# An antibody Fv against a bacteriocin immunity protein

Target, the bacteriocin immunity protein from Companilactobacillus: MKYNKETADKILKLTNECLDDPEISSDEKLNSLLGELNQKVKYQKRFKNSTGLRKQVGKYVRKHGFQMPQKLSDLLEALSEANANSGSKRNWLSGFQN

Starting Fv (heavy chain H: and light chain L:, each numbered sequentially; unprefixed residues are the target's): VH: QVQLLESGAVLARPGTSVKISCKASGFTFTDYEMHWVKQRPGQGLEWIGGNNPRKGETMYDPKFQGRVTITADTSTSTVFMELSSLRSEDTAVYYCARVEARIFFYWGQGTLVTVSS VL: DIQMTQSPSSLSASVGDRVTITCKASQDIVIFLSWYQQKPEKAPKSLIYYAEFLMDGVPSRFSGSGSGTDYTLTISSLQPEDFATYYCLQTLRSLSTFGGGTKVEIK

All structures and binding effects here are computed predictions, and none was measured.

## The light-chain loops

Q: True or false: relative to the starting design, the first parent, L:L92H + L:R93Y would favor binding.

A: False; predicted binding is far worse. In CDR-L3, L:L92 rests against S80 and L:R93 forms a salt bridge with E81. The histidine meets E77 instead, and the tyrosine finds no lasting partner. The pose shifts, costing L:D28 its hydrogen bonds to S80 and N83, and L:E52 its salt bridge with K55. Neither mutation can be blamed alone.

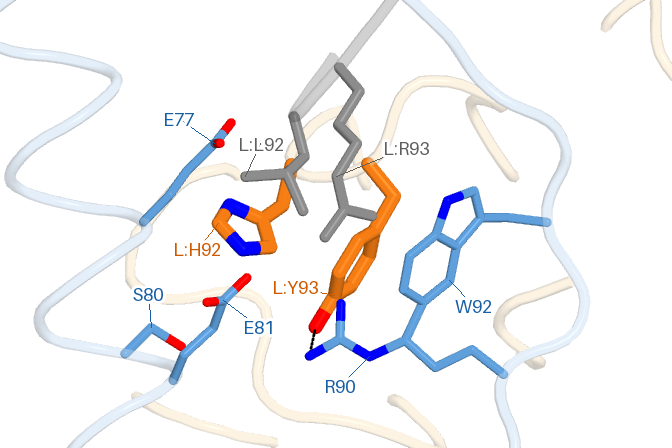
L:L92H + L:R93Y near E77, S80 and E81, with old side chains gray, new ones orange and target residues blue. Here and below, any dashes link polar atoms that lie close in one sampled model; the text goes by what most predictions agree on, which may be fewer bonds.

Q: Would you keep the L:F32L variant or drop it?

A: Drop it; predicted binding suffers. The CDR-L1 phenylalanine spans the hydrophobic M68 and L76, whereas the smaller leucine reaches only L76. L:Y49 also loses contact with R62, so the cost may not be purely local.

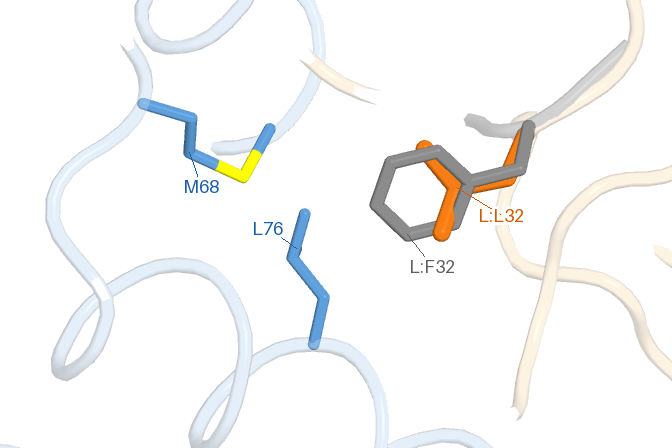
L:F32L beside M68 and L76.

Q: Is the L:F53Y + L:M55L variant a tighter or a looser binder than the parent?

A: Looser, as modelled. In CDR-L2, L:F53 lies against K55, G58 and K59. Tyrosine keeps the last two and trades packing on K55 for a hydrogen bond to its backbone. L:M55 only grazes R62, while leucine packs against F66. These contacts do not explain the decline.

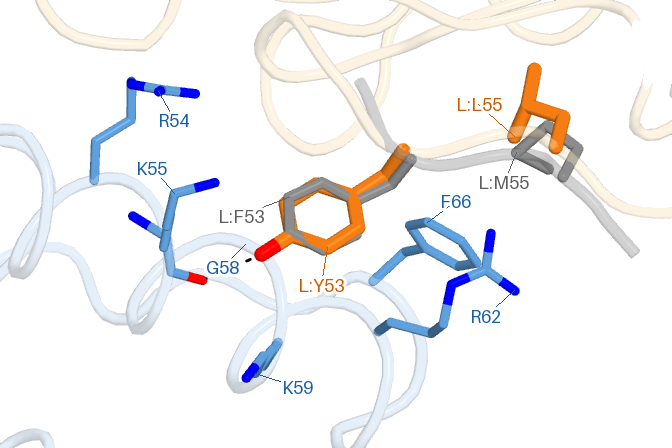
L:F53Y + L:M55L with K55, G58, K59, R62 and F66.

Q: Does L:A51V improve complementarity with the target?

A: Yes, predicted binding improves. The CDR-L2 alanine hardly reaches R54, but valine packs against it, probably because its two extra methyl groups fill a small gap beside the arginine. This variant becomes the parent.

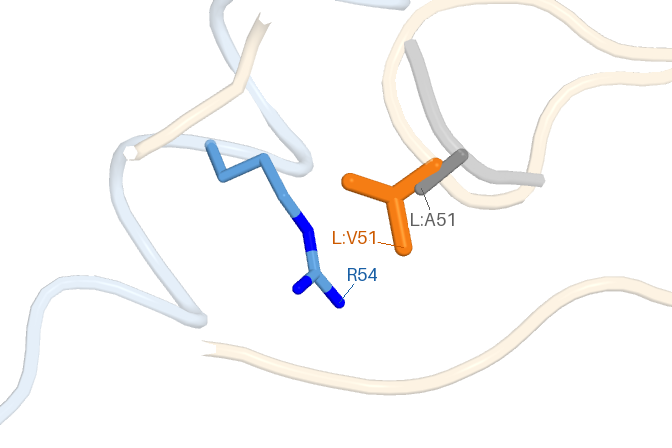
L:A51V next to R54.

## CDR-H2

Q: In which direction does H:N52D push binding?

A: Nowhere; the prediction stays about level. Neither residue holds a contact with the target, which may be why the added charge matters little. Elsewhere, L:Q27 gains packing on A84. The parent stands.

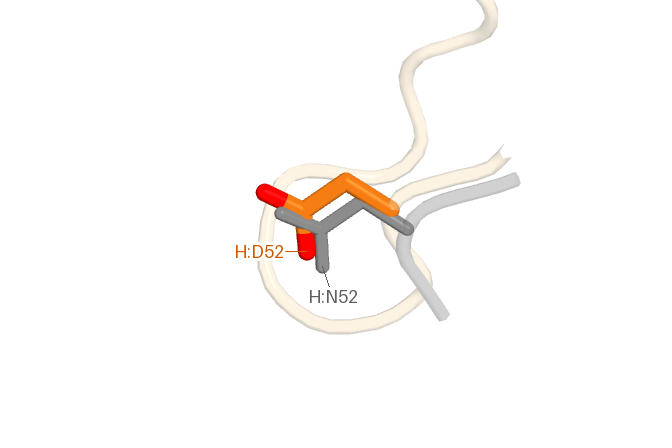
H:N52D, with no target residue close enough to be drawn.

## CDR-L1, CDR-L3 and CDR-H3

Q: Is the L:F32M + L:R93G variant likely to gain or lose affinity?

A: Likely neither, so the parent stays. Methionine keeps L76 but gives up M68, and glycine loses the E81 salt bridge and only brushes E77. Hydrogen bonds appear from H:Y32 to Q67 and from L:Y49 to the G58 backbone, while those from the L:D28 backbone to S80 and the L:G66 backbone to R54 vanish. Gains may offset losses, but neither the M68 contact nor the E81 bridge looks indispensable.

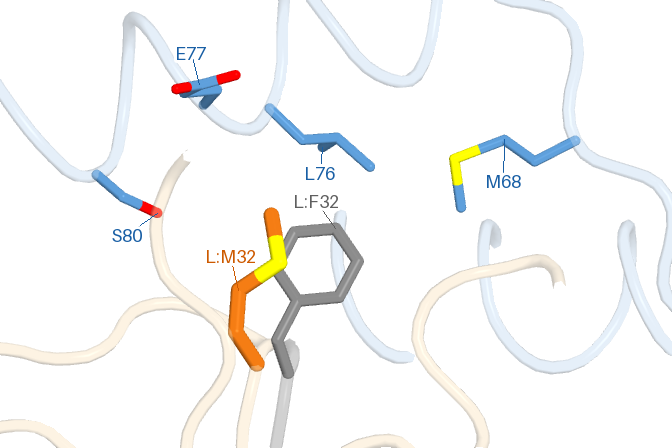
L:F32M with M68, L76, E77 and S80.

Q: True or false: H:E100Q + L:I31L would favor binding over the parent.

A: True, by prediction. In CDR-H3, glutamine keeps the glutamate's packing on F66 and adds hydrogen bonds to the G65 and F66 backbone; its neutral amide can donate them, as a carboxylate cannot. In CDR-L1, leucine retains R54 and V57 and also reaches L76. H:R102 stops packing on E77. Either mutation could account for the gain, and both enter the new parent.

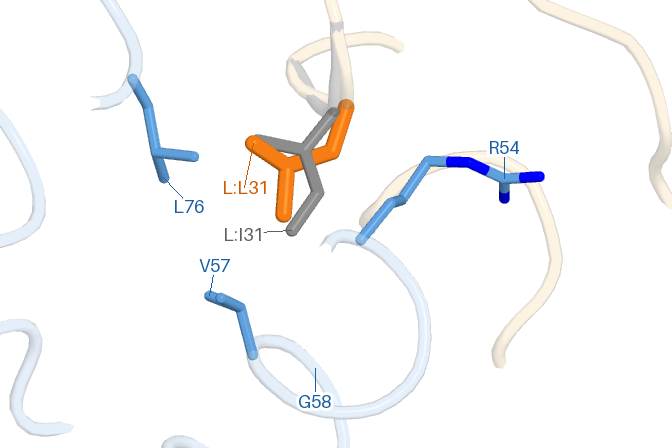
L:I31L among R54, V57, G58 and L76.

Q: Would you keep or drop L:I29V + L:F32W?

A: Either way; predicted binding hardly shifts, and the parent is retained. Valine skims S80 as isoleucine does, and tryptophan covers M68 and L76 as phenylalanine does. The larger ring seems to fit without finding a new partner.

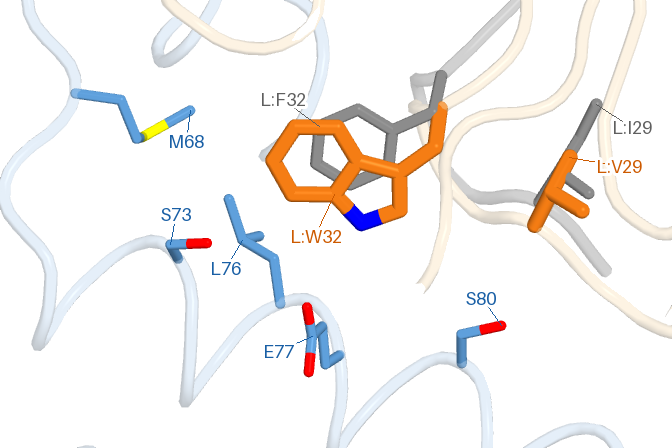
L:I29V + L:F32W near M68, L76 and S80.

Q: Does H:A101Y make a tighter or a looser binder?

A: Much looser, in the model. This CDR-H3 alanine sits against F66. Tyrosine instead packs on Q67 and M68 and hydrogen-bonds to the M68 backbone, but H:Q100 loses its bond to G65 and L:Y50 leaves G58. The bulky ring probably disturbs its neighbors' fit.

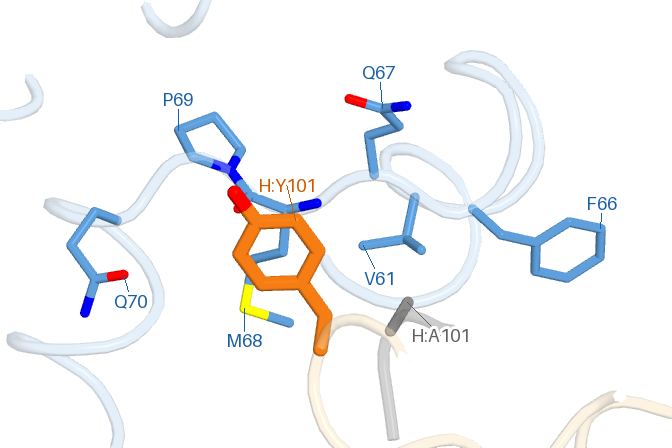
H:A101Y beside F66, Q67 and M68.

Q: Does L:I29L improve the fit to the target?

A: Yes, computed binding improves, and this becomes the parent. Isoleucine only skims S80 and leucine has no stable target contact, so contacts do not explain the gain. An effect on the shape of CDR-L1 is one possibility.

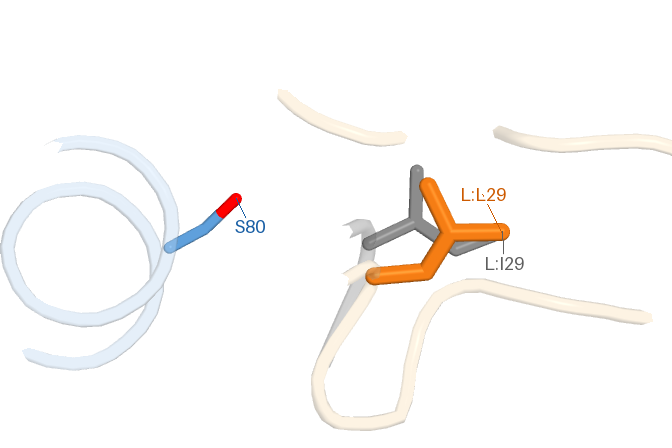
L:I29L near S80.

Q: Which way does H:F105M move binding?

A: Neither way; predicted binding stays put, as does the parent. Both side chains pack against F66 from CDR-H3, suggesting that hydrophobic bulk serves here without an aromatic ring. L:Y49 also gains a hydrogen bond to the G58 backbone.

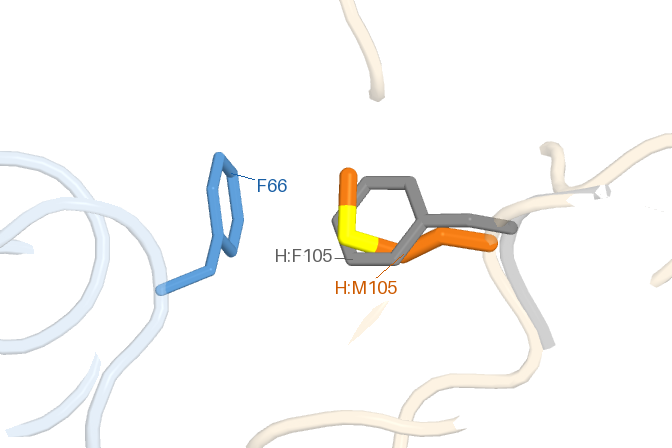
H:F105M against F66.

## The light chain along the R54–F66 stretch

Q: Should L:L31G + L:E52M be expected to gain or lose affinity?

A: Expect a large loss. Glycine abandons the leucine's packing on R54, V57 and L76, keeping only a faint touch on R54. In CDR-L2, methionine still lies against K55 but cannot form the glutamate's salt bridges with R54 and K55. L:V51 loses R54 too, and new hydrogen bonds to G58 and R62 do not compensate. Lost packing and lost charge pairing are both plausible causes.

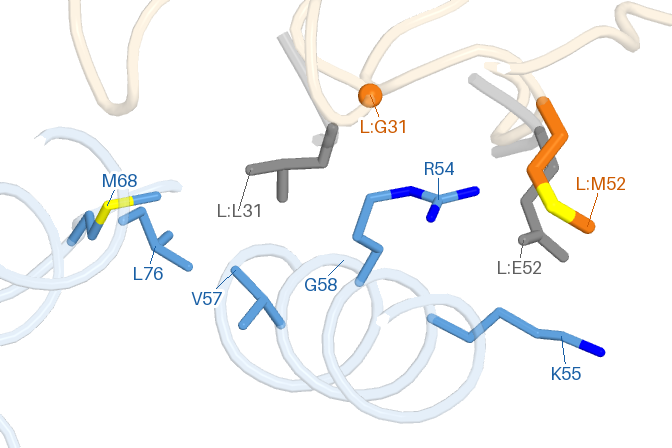
L:L31G + L:E52M with R54, K55, V57 and L76.

Q: True or false: L:Y49R would favor binding relative to the parent.

A: False; the prediction is far worse. This framework tyrosine packs against F66. With arginine, the complex cannot be placed reliably, so its contacts are unknown. A positive charge may be unwelcome near R62 and the F66 ring, but that is conjecture.

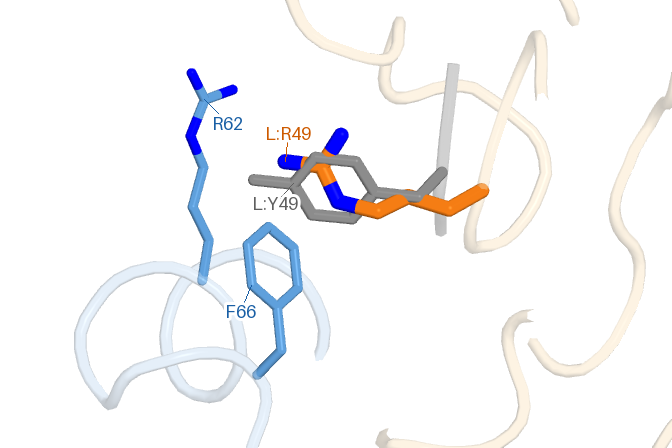
L:Y49R near R62 and F66.

## The S73–A84 helix and the F66 loop

Q: Is L:Q27E one to keep or to drop?

A: Either way; predicted binding is much the same, and the parent remains. The CDR-L1 glutamine hydrogen-bonds to S80 and packs on A84, whereas glutamate only grazes S80 and K89. L:L92 also loses E77. These contacts appear to contribute little.

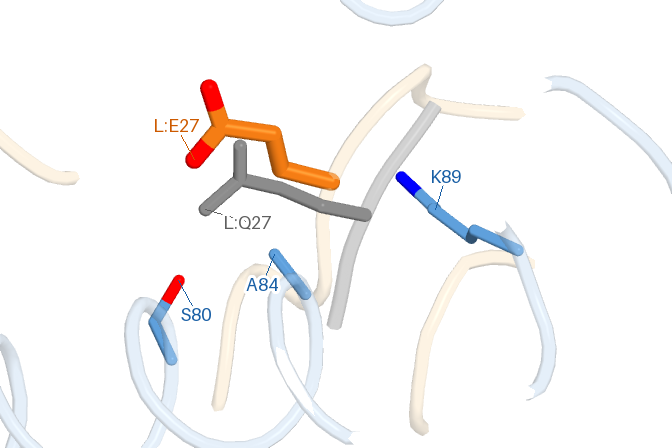
L:Q27E with S80, A84 and K89.

Q: Is the H:R102E variant tighter or looser than the parent?

A: Neither; predicted affinity roughly matches, so the parent stays. The CDR-H3 arginine hydrogen-bonds to S73 and forms a salt bridge with E77, while glutamate merely brushes S73. L:F32 trades M68 for E77, L:V30 gains L79, and the L:L54 backbone bonds to R62. These adjustments may compensate, or the salt bridge may be worth little.

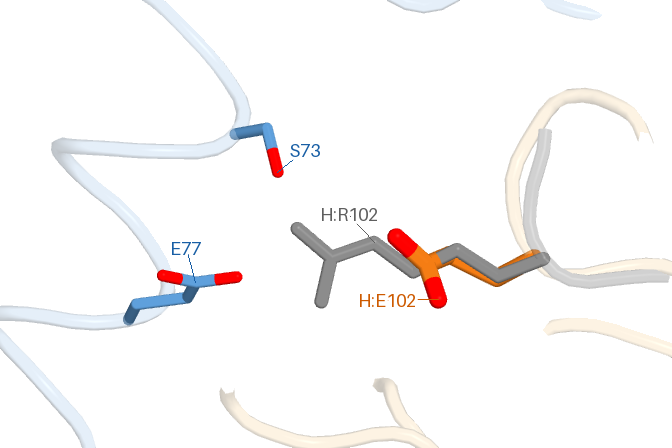
H:R102E near S73 and E77.

Q: Does H:Q100L improve complementarity at the interface?

A: No, predicted binding is essentially unchanged, and the parent is kept. Leucine preserves packing on F66 but cannot make the hydrogen bonds to the G65 and F66 backbone. H:A101 gains contact with F66, and L:F53 loses K55. Those bonds therefore seem replaceable, and the earlier gain may owe more to removing the glutamate's charge or to L:I31L.

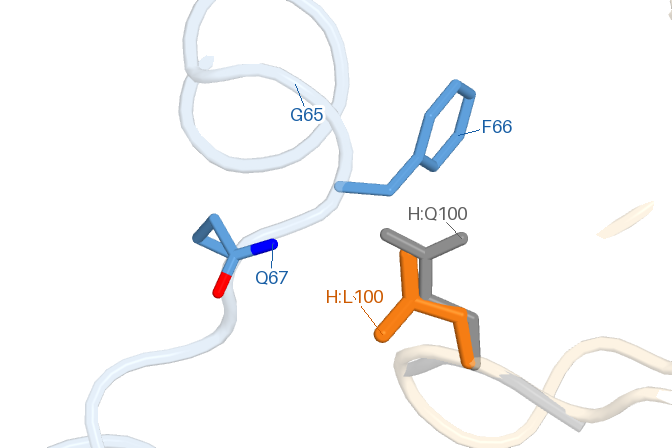
H:Q100L beside G65, F66 and Q67.

## What the target wants

The best design carries H:E100Q + L:I29L + L:I31L + L:A51V. It is predicted to bind far better than the start, with a confidently modelled interface.

Final sequence: VH: QVQLLESGAVLARPGTSVKISCKASGFTFTDYEMHWVKQRPGQGLEWIGGNNPRKGETMYDPKFQGRVTITADTSTSTVFMELSSLRSEDTAVYYCARVQARIFFYWGQGTLVTVSS VL: DIQMTQSPSSLSASVGDRVTITCKASQDLVLFLSWYQQKPEKAPKSLIYYVEFLMDGVPSRFSGSGSGTDYTLTISSLQPEDFATYYCLQTLRSLSTFGGGTKVEIK

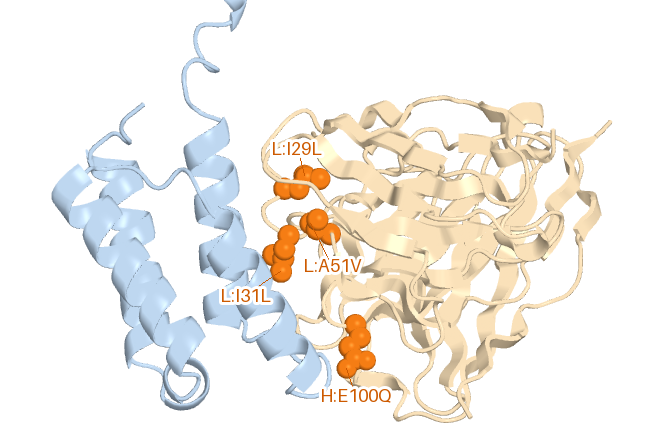
The final complex, with the target pale blue, the binder pale orange and side chains that differ from the start as orange spheres.

The predictions favor close packing in two areas. Along the R54–R62 helix and neighboring M68 and L76, they favor leucine at L:31, valine at L:51 and the acidic L:E52 facing R54 and K55, although L:31 and L:52 are never changed alone. The rings of L:F32, L:Y50 and L:F53 complete this surface; at L:32, tryptophan and methionine are tolerated in paired mutations, while leucine alone fares worse. Around F66, they favor L:Y49, a small H:101, hydrophobic bulk at H:103 and H:105, and glutamine or leucine at H:100. Leucine at L:29 helps without a direct contact.

The polar side-chain contacts of L:Q27, L:R93 and H:R102 look more negotiable. The predictions most strongly disfavor tyrosine at H:101, arginine at L:49, and the pairs L:L31G + L:E52M and L:L92H + L:R93Y; L:F53Y + L:M55L is also best avoided.